User: The target is a head-tail joining protein from Rhodomicrobium, and the sequence used may be only one domain of it. The binder is a nanobody.

Target: MWKGLLDDMTAAVRDTFGQAVTYTRAATGEVFDIVAPFDPAYASVEAGGSIPVTITRPVLDIRIADIGGHEPEQDDTALIGERLYRVIDAEASSSGMIKAHLRKV

Starting nanobody: QVQLQESGGGLVQAGGSLRLSCAASGSISYIIRMGWYRQAPGKLRELVAAIDLFDRTNYADSVKGRFTISRDNAKNTVYLQMNSLKAEDTAVYYCNALIIVRGRLEEYWGQGTQVTVSS

This is the structural model for those sequences.
Amino acid sequence: MWKGLLDDMTAAVRDTFGQAVTYTRAATGEVFDIVAPFDPAYASVEAGGSIPVTITRPVLDIRIADIGGHEPEQDDTALIGERLYRVIDAEASSSGMIKAHLRKV
Amino acid sequence: QVQLQESGGGLVQAGGSLRLSCAASGSISYIIRMGWYRQAPGKLRELVAAIDLFDRTNYADSVKGRFTISRDNAKNTVYLQMNSLKAEDTAVYYCNALIIVRGRLEEYWGQGTQVTVSS
């Protein structure tokens, strides 16, 4: 059985599709150069008012260990390519991973 | 290239006030964070106050309630209003900034300005 190979291939695909990110923790000024999956148009459903609304916003899937062992916080920034993003929220993704919801600055 | 220009240091009596300024100039895309660190003789450099791109501030416990950091975005300048100064505030104060220049995040330090608080 090639279970170990499949796990290795999954990790390689995730790393290959990740973006280079310069992550800055606003409170401390710490800077982390990381590679993380980035979805510039992540779709979600917002339950507001009488009618649910589908919205899109950029999401960065961050390994907590890569940013110093603490979760993303509001006003942290992510520089991806030449575009600067503000962290506005964070949600659990998988073990040790957090989806950081971003807003373009 | 980016340069930080500090001003406003000097000698002041205990209980007095000083206002530090730090202006960033050059090819600047964004100023992510600016603030001051200080270093007294025989001590490690420590954060005093910082303000981020979204105006959230962070202060060392030793200066809370006495120092206020603020920003003038039009001038790329931050100010540190230092009130109720104490002898232990005597140090060289260094401006620090995290700035994006041509798509790269870079850190800049000022040359330092002496603040001396006498009895």

Every structure and binding effect discussed here is computed, not measured, so experiments could disagree. Residues are counted sequentially along each chain, not by an antibody scheme.

The first swap is F54Y, in the nanobody's CDR2. What does adding a hydroxyl to that ring do?

Reply: F54Y is predicted to be strongly harmful. In the starting design, F54 rests against the target's D75, T77, R86 and V105. With Y54 the model no longer settles on a reliable placement, so no new contacts can be read. The ring is kept, so aromaticity alone doesn't seem to be enough; the added polar group is probably what this spot tolerates poorly. F54 stays.

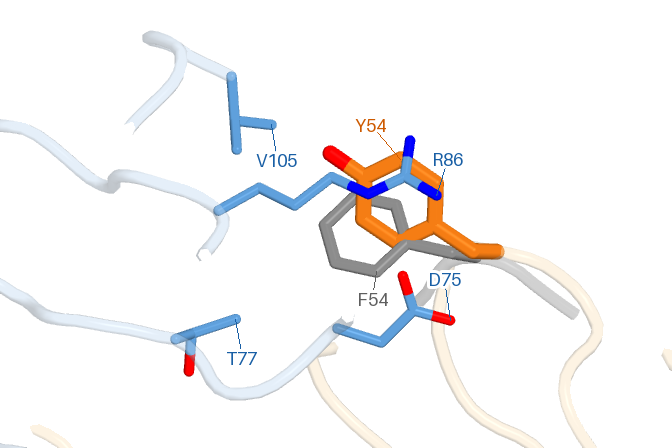
F54Y laid onto the earlier design's pose, with the old side chain in gray, the new one in orange and the target's D75, T77, R86 and V105 in blue. In every panel, a dashed line is a polar contact in that particular model; the description keeps to bonds found in a majority of the models.

User: Next is R56L, also in CDR2. It trades a charged side chain for a greasy one. How does it fare?

Reply: The predicted effect is negative, and large. R56 forms a salt bridge with the target's D75, and leucine has no charge to offer in return. The modelled complex loses its dependable pose. A likely reason is that the acidic D75 is left without a positive partner. The starting design remains the running best.

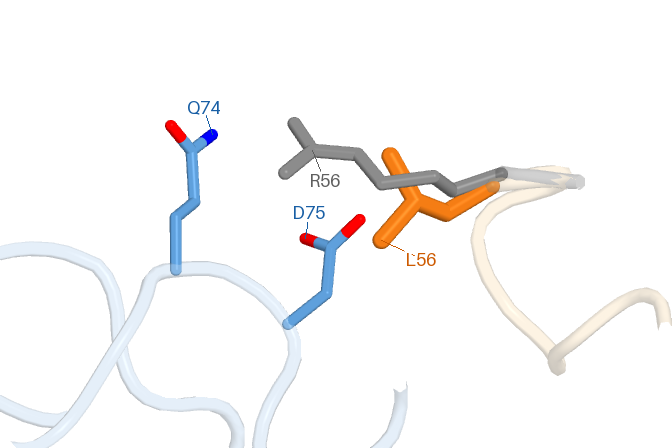
R56L laid onto the earlier design's pose, near the target's Q74 and D75.

User: What about R33V in CDR1?

Reply: This one is also predicted to be very harmful. The side chain of R33 hydrogen-bonds to the target's backbone at A26 and A27, and it lies against T28 and G29. Valine is shorter and can't form hydrogen bonds through its side chain, which probably explains the loss. The model finds no trustworthy arrangement for V33, and R33 is kept.

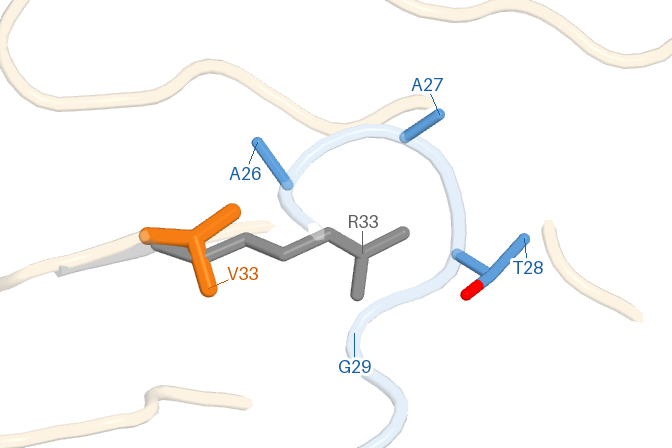
R33V laid onto the earlier design's pose, beside the target's A26, A27, T28 and G29.

User: Back to position 56, this time with R56K. The charge stays, but the side chain changes shape. Does that matter?

Reply: It does, and the swap is predicted to be helpful. K56 makes only light contact with the target's Q74 and D75, where R56 had a salt bridge with D75. On contacts alone that looks like a step down, so they don't explain the gain. What can be said is that lysine keeps the positive charge that leucine lacked, which suits an acidic neighbor. R56K is carried forward, and the running best now has K56.

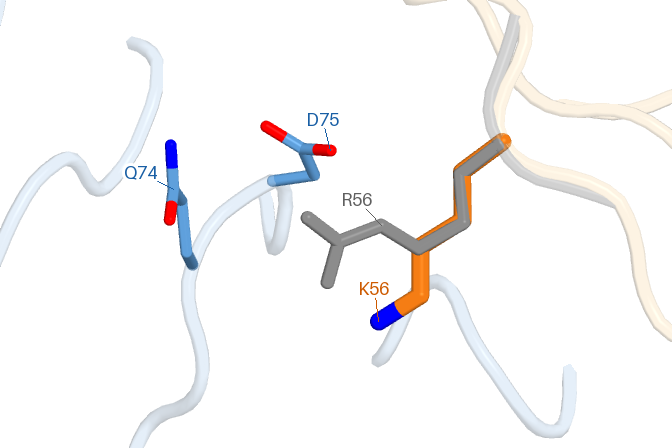
R56K, shown with the target's Q74 and D75.

User: On that background, L98N puts a polar side chain in CDR3. What is the prediction?

Reply: Strongly harmful. L98 sits against the target's G29 and V31, and with N98 the model gives no reliable pose. Asparagine is polar and a poor match for the greasy side chain of V31, which is a plausible reason on this background. L98 stays in the running best.

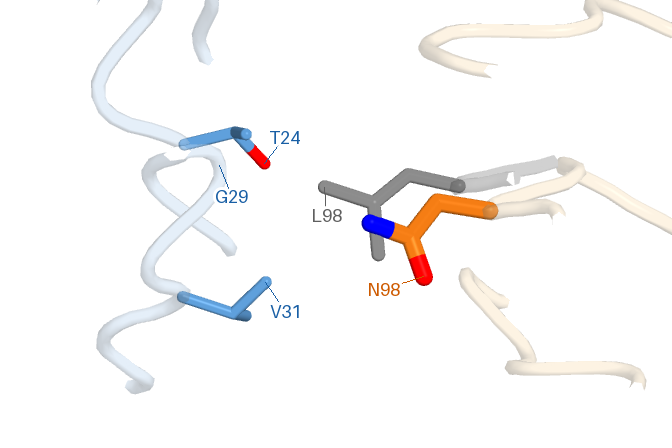
L98N, with the target's T24, G29 and V31.

User: Now two swaps at once, R33F + N58W, in CDR1 and CDR2. Can large aromatic rings work there?

Reply: Not according to the model: the pair is predicted to be highly harmful. Before the change, the side chains of R33 and N58 both hydrogen-bond to the target's backbone, R33 at A26 and A27, and N58 at A27. Neither phenylalanine nor tryptophan has a confident placement afterwards. Phenylalanine can't replace the hydrogen bonds of R33, much as valine couldn't, but the separate shares of the two swaps are unknown. Neither is kept.

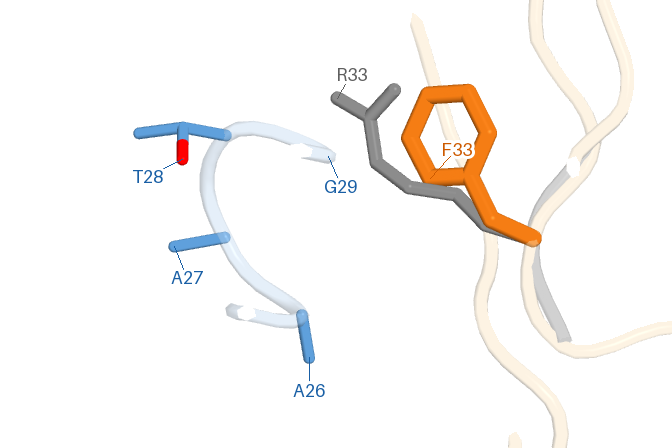
R33F laid onto the earlier design's pose, around the target's A26, A27, T28 and G29.

User: Then a CDR3 pair, I100V + G103S. One side chain gets slightly smaller and the other slightly larger. What happens?

Reply: Together they are predicted to be helpful. I100 touches the target's L79 and L84, while V100 keeps only L79. G103 grazes L79 and E82, whereas S103 sits against G81, and the neighboring R102 now reaches E82. Elsewhere, R33 loses T28, and the binder's D52 no longer lies near the target's D75, a pairing of like charges. Easing that repulsion may contribute, though the gain can't be assigned to either swap. Both are carried forward.

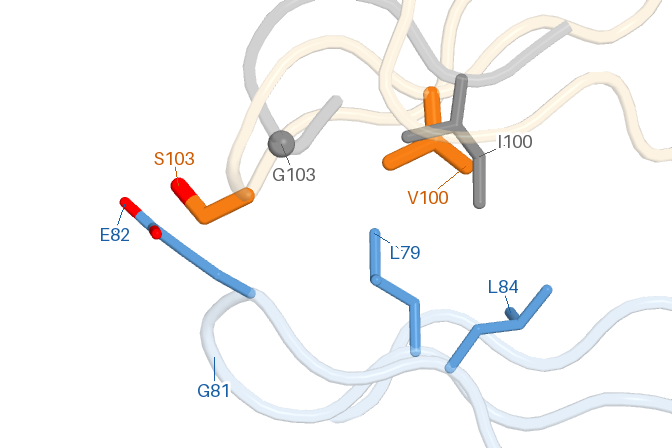
I100V and G103S, with the target's L79, G81, E82 and L84.

User: From there, I32N + S103T changes CDR1 and CDR3 together. Is the new threonine an improvement on serine?

Reply: The pair is predicted to be severely harmful, so there is no sign of one. I32 rests on the target's L84, and S103 on G81. After the swaps, neither new side chain has a dependable position. Replacing a greasy side chain with a polar one against L84 is a likely problem, but the threonine could share the blame. I32 and S103 stay.

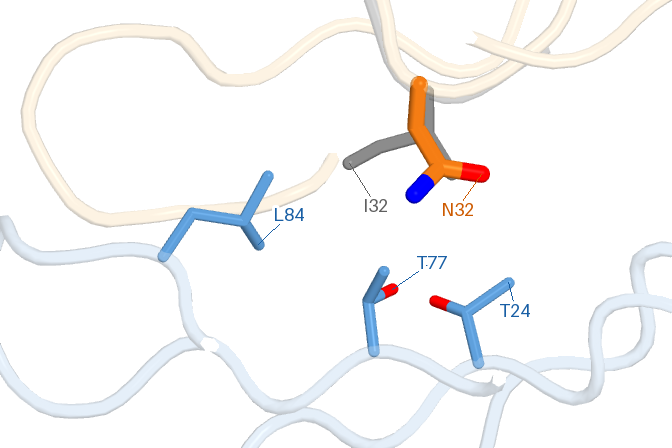
I32N laid onto the earlier design's pose, near the target's T24, T77 and L84.

User: How about Y30M + L105I, which keeps both positions largely hydrophobic?

Reply: The predicted effect is negative and large. Y30 lies against the target's L84 and V105, and its side chain hydrogen-bonds to the backbone of L84. L105 fills in against T22 and V31. Methionine lacks both the ring and the hydroxyl of tyrosine, while isoleucine has the same size as leucine but a different branching. Either change could matter, and the model gives no confident pose from which to tell. The running best is unchanged.

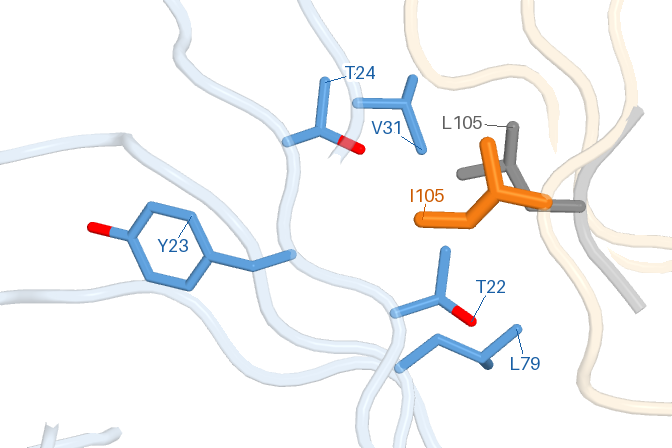
L105I laid onto the earlier design's pose, with the target's T22, Y23, T24, V31 and L79.

User: L53F + L98A comes next, enlarging a CDR2 side chain and trimming one in CDR3. What is the verdict?

Reply: Strongly harmful, by prediction. L53 only brushes the target's T77, L84 and V105, while L98 has firmer contact with G29 and V31. Alanine offers much less surface to V31, and phenylalanine needs more room than leucine, so either could be the cause. With no reliable pose for the pair, the question stays open. L53 and L98 are both retained.

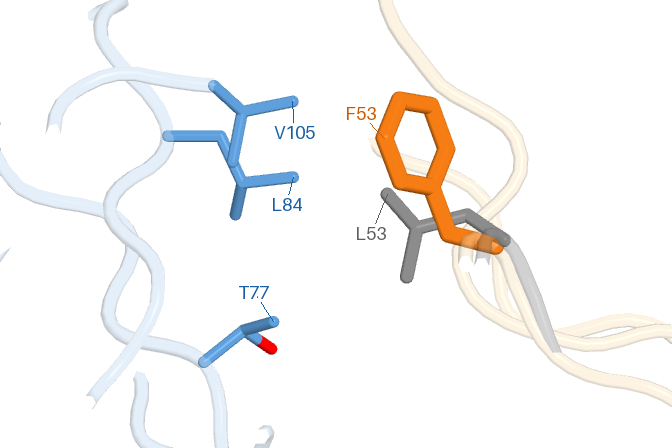
L53F laid onto the earlier design's pose, beside the target's T77, L84 and V105.

User: L98N returns, now joined by D52M in CDR2. Does the company change anything?

Reply: Yes, the combination is predicted to be helpful. D52 barely meets the target's A26, while M52 lies against A26 and G29, a good match between an uncharged side chain and small neighbors. N98 keeps only faint contact with G29 and V31. Around them, F54 gains V105, K56 gains A26, and R102 forms a salt bridge with E82, while R33 loses G29. L98N looked harmful alone on an earlier background, so M52 may be what makes the pair work, but D52M was never tested by itself. Both swaps join the running best.

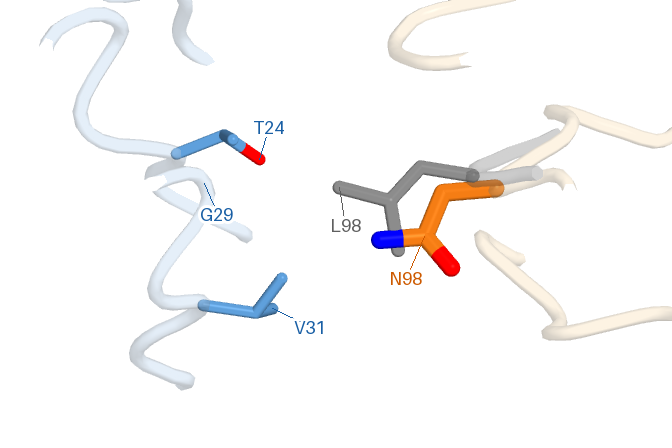
L98N from the D52M + L98N design, with the target's T24, G29 and V31.

User: Now R104K, a like-for-like charge swap in CDR3. Is it noticeable?

Reply: Hardly. It is predicted to be harmless, with no real change in either direction. R104 only skims the target's L79, and K104 does the same. Since the charge and the slight contact both persist, a neutral result is what one would expect. With nothing gained, R104 stays.

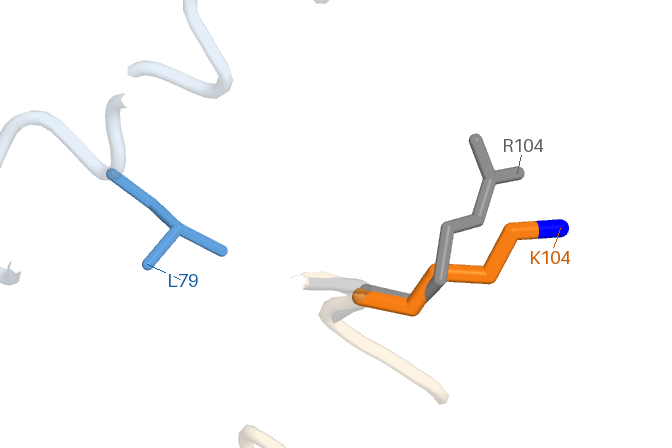
R104K, near the target's L79.

User: Y30K + L53Y then puts a charge in CDR1 and a ring in CDR2. How does the model judge it?

Reply: As strongly harmful. Y30 rests against the target's L84 and V105, and L53 lightly touches T77, L84 and V105, so both swaps fall in the same greasy patch. Lysine's charge is a poor fit for such neighbors, which probably hurts, though Y53 may add to the damage. The predicted pose is no longer dependable, and both original residues remain.

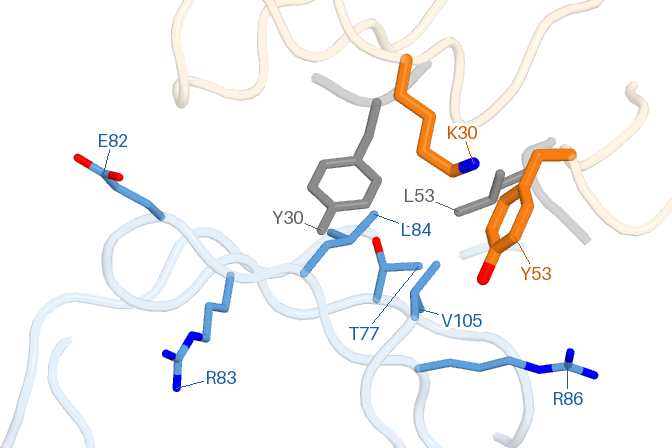
Y30K and L53Y, around the target's T77, E82, R83, L84, R86 and V105.

User: What if S103 loses its side chain again, as S103G?

Reply: The predicted effect is neutral. S103 sits against the target's G81 and E82, and G103 keeps only slight contact with L79, G81 and E82. R102 also loses its salt bridge with E82. That these losses cost nothing in the prediction suggests that the E82 contacts are not essential. The running best keeps S103.

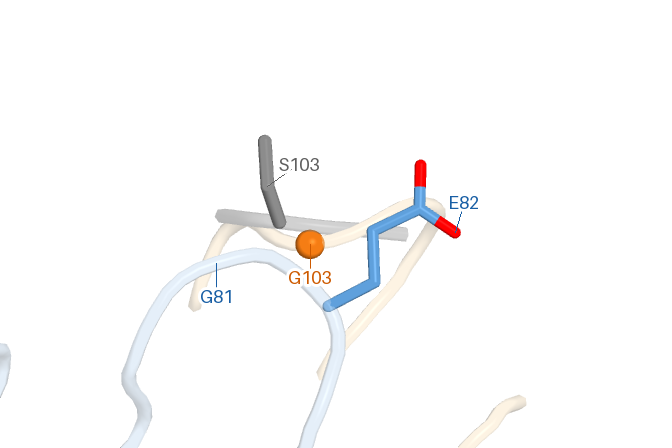
S103G, beside the target's G81 and E82.

User: And S103T + R104F, two neighboring CDR3 positions?

Reply: That pair is predicted to be very harmful. S103 has its contacts with the target's G81 and E82, and R104 just reaches L79. Afterwards the model can't place either side chain with confidence. Both replacements are bulkier at their point of attachment or in their ring, so crowding is possible, but the two effects can't be separated. Neither swap is adopted.

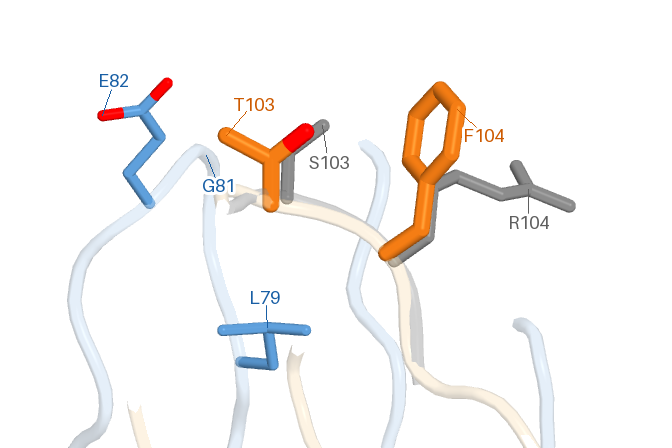
S103T and R104F laid onto the earlier design's pose, with the target's L79, G81 and E82.

User: Y30F + L53S removes a hydroxyl in CDR1 and shrinks a CDR2 side chain. Is that tolerated?

Reply: No, the design is predicted to be far worse than the running best, even though many contacts can still be read. F30 keeps the target's L84 and V105. S53 retains only a light touch on T77, losing L84 and V105, and F54 also lets go of V105. K56 gains D75, while R102 loses E82. Weaker cover over V105 may be part of the reason, but the contacts don't settle which swap is responsible.

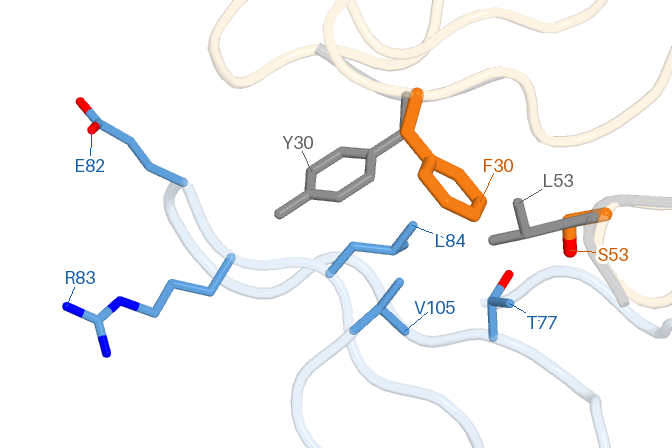
Y30F and L53S, near the target's T77, E82, R83, L84 and V105.

User: Y30F appears again, this time with V100L. Does the larger CDR3 side chain help?

Reply: The pair is predicted to be strongly harmful. F30 still meets the target's L84 and V105, L100 still meets L79, and R33 even gains G29. The losses are R102's contacts with E82 and S103's with G81. S103G gave up similar contacts at no predicted cost, so these losses hardly explain so large a drop. The cause is unclear, and Y30 and V100 stay.

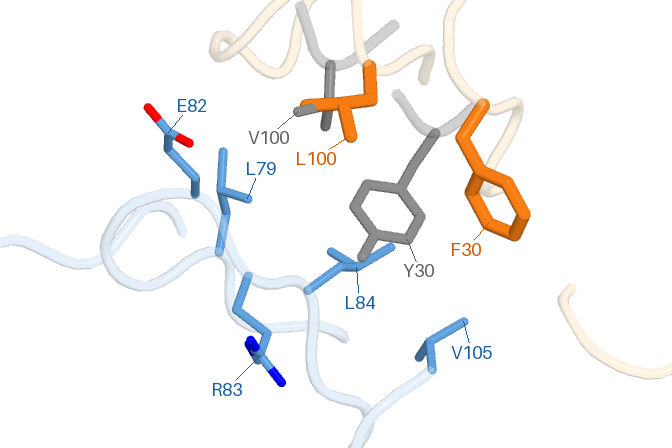
Y30F and V100L, with the target's L79, E82, R83, L84 and V105.

User: F54K would bring a positive charge close to D75. Does that pay off?

Reply: It doesn't: this swap alone is predicted to be severely harmful. F54 lies against the target's D75, R86 and V105. Lysine could suit D75, but it loses the ring and brings its charge near the like-charged R86, a probable reason for the drop. The model offers no reliable pose, and F54 remains.

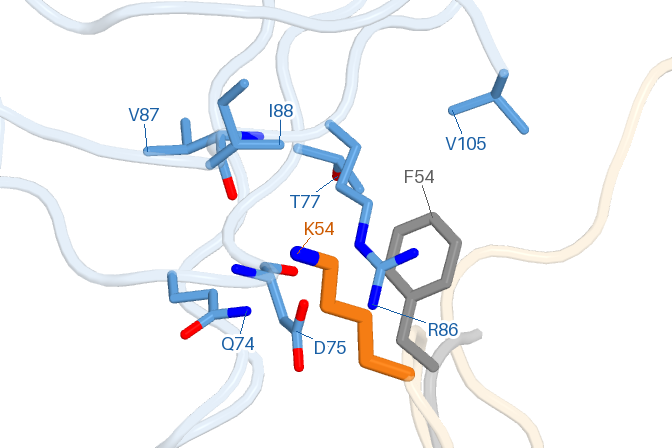
F54K laid onto the earlier design's pose, around the target's Q74, D75, T77, R86, V87, I88 and V105.

User: Could F54K + V100I rescue it, by restoring the isoleucine in CDR3?

Reply: The prediction is again strongly harmful. V100 touches the target's L79, and F54 has the same contacts as before. Neither K54 nor I100 gets a confident placement. Since F54K was already damaging by itself, it is probably enough to account for this result, which leaves little to learn about I100. The running best stands.

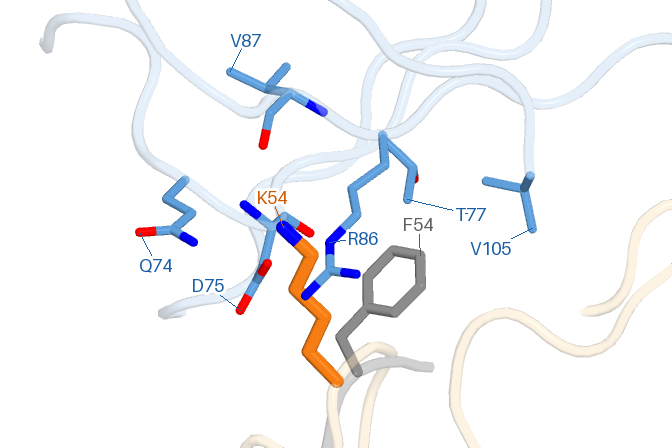
F54K from the F54K + V100I design, laid onto the earlier design's pose, with the target's Q74, D75, T77, R86, V87 and V105.

User: So which design comes out on top, and what does this target want from a binder?

Reply: The overall best is the start with R56K + I100V + G103S + D52M + L98N, and it is predicted to be far better than the starting design.

Best design: QVQLQESGGGLVQAGGSLRLSCAASGSISYIIRMGWYRQAPGKLRELVAAIMLFDKTNYADSVKGRFTISRDNAKNTVYLQMNSLKAEDTAVYYCNANIVVRSRLEEYWGQGTQVTVSS

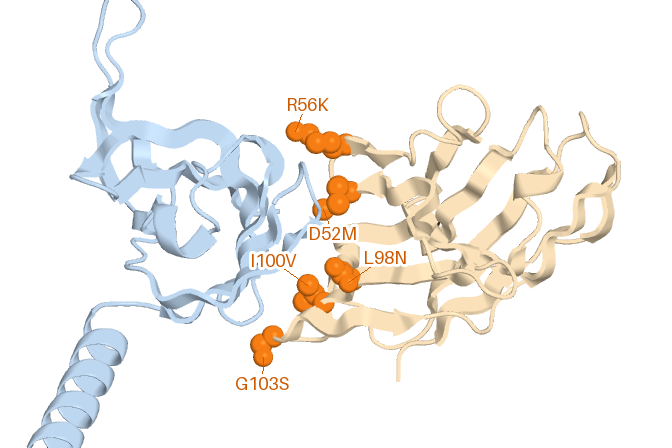
The whole final complex, with the target in pale blue, the binder in pale orange and the side chains that differ from the start as orange spheres.

The predictions favor a greasy core with a few well-placed polar groups. The clearest position is F54, set against the target's D75, R86 and V105: it wants a plain aromatic ring, since both a hydroxyl and a lysine charge are harmful there. Position 56 favors a positive charge near D75, with lysine ahead of arginine and leucine poor. R33 is also best left alone. Valine fails there by itself and phenylalanine fails in a pair, although R33 has no firm contact in the final model.

Other lessons carry more doubt, because the swaps came in pairs. Y30, I32 and L105 hold hydrophobic contacts with L84, V105, T24, T22 and V31, and every design that changes them is predicted to be worse. L53 follows the same pattern despite its light contacts. At position 52, an uncharged methionine against A26 and G29 looks better than an aspartate, which can sit near the like-charged D75. Asparagine at 98 is favored only alongside that methionine, so its value seems to depend on context.

In CDR3, a compact valine at 100 suits L79, and position 103 accepts serine or glycine, while both designs with threonine there do badly. R102 can pair with E82, but losing that salt bridge is harmless in one design, so it looks like a bonus rather than a requirement. R104 can become lysine without consequence.

The things to avoid, then, are polar or charged replacements in the greasy patch around L84 and V105, the loss of positive charge beside D75, and the assumption that more contacts always mean a better prediction.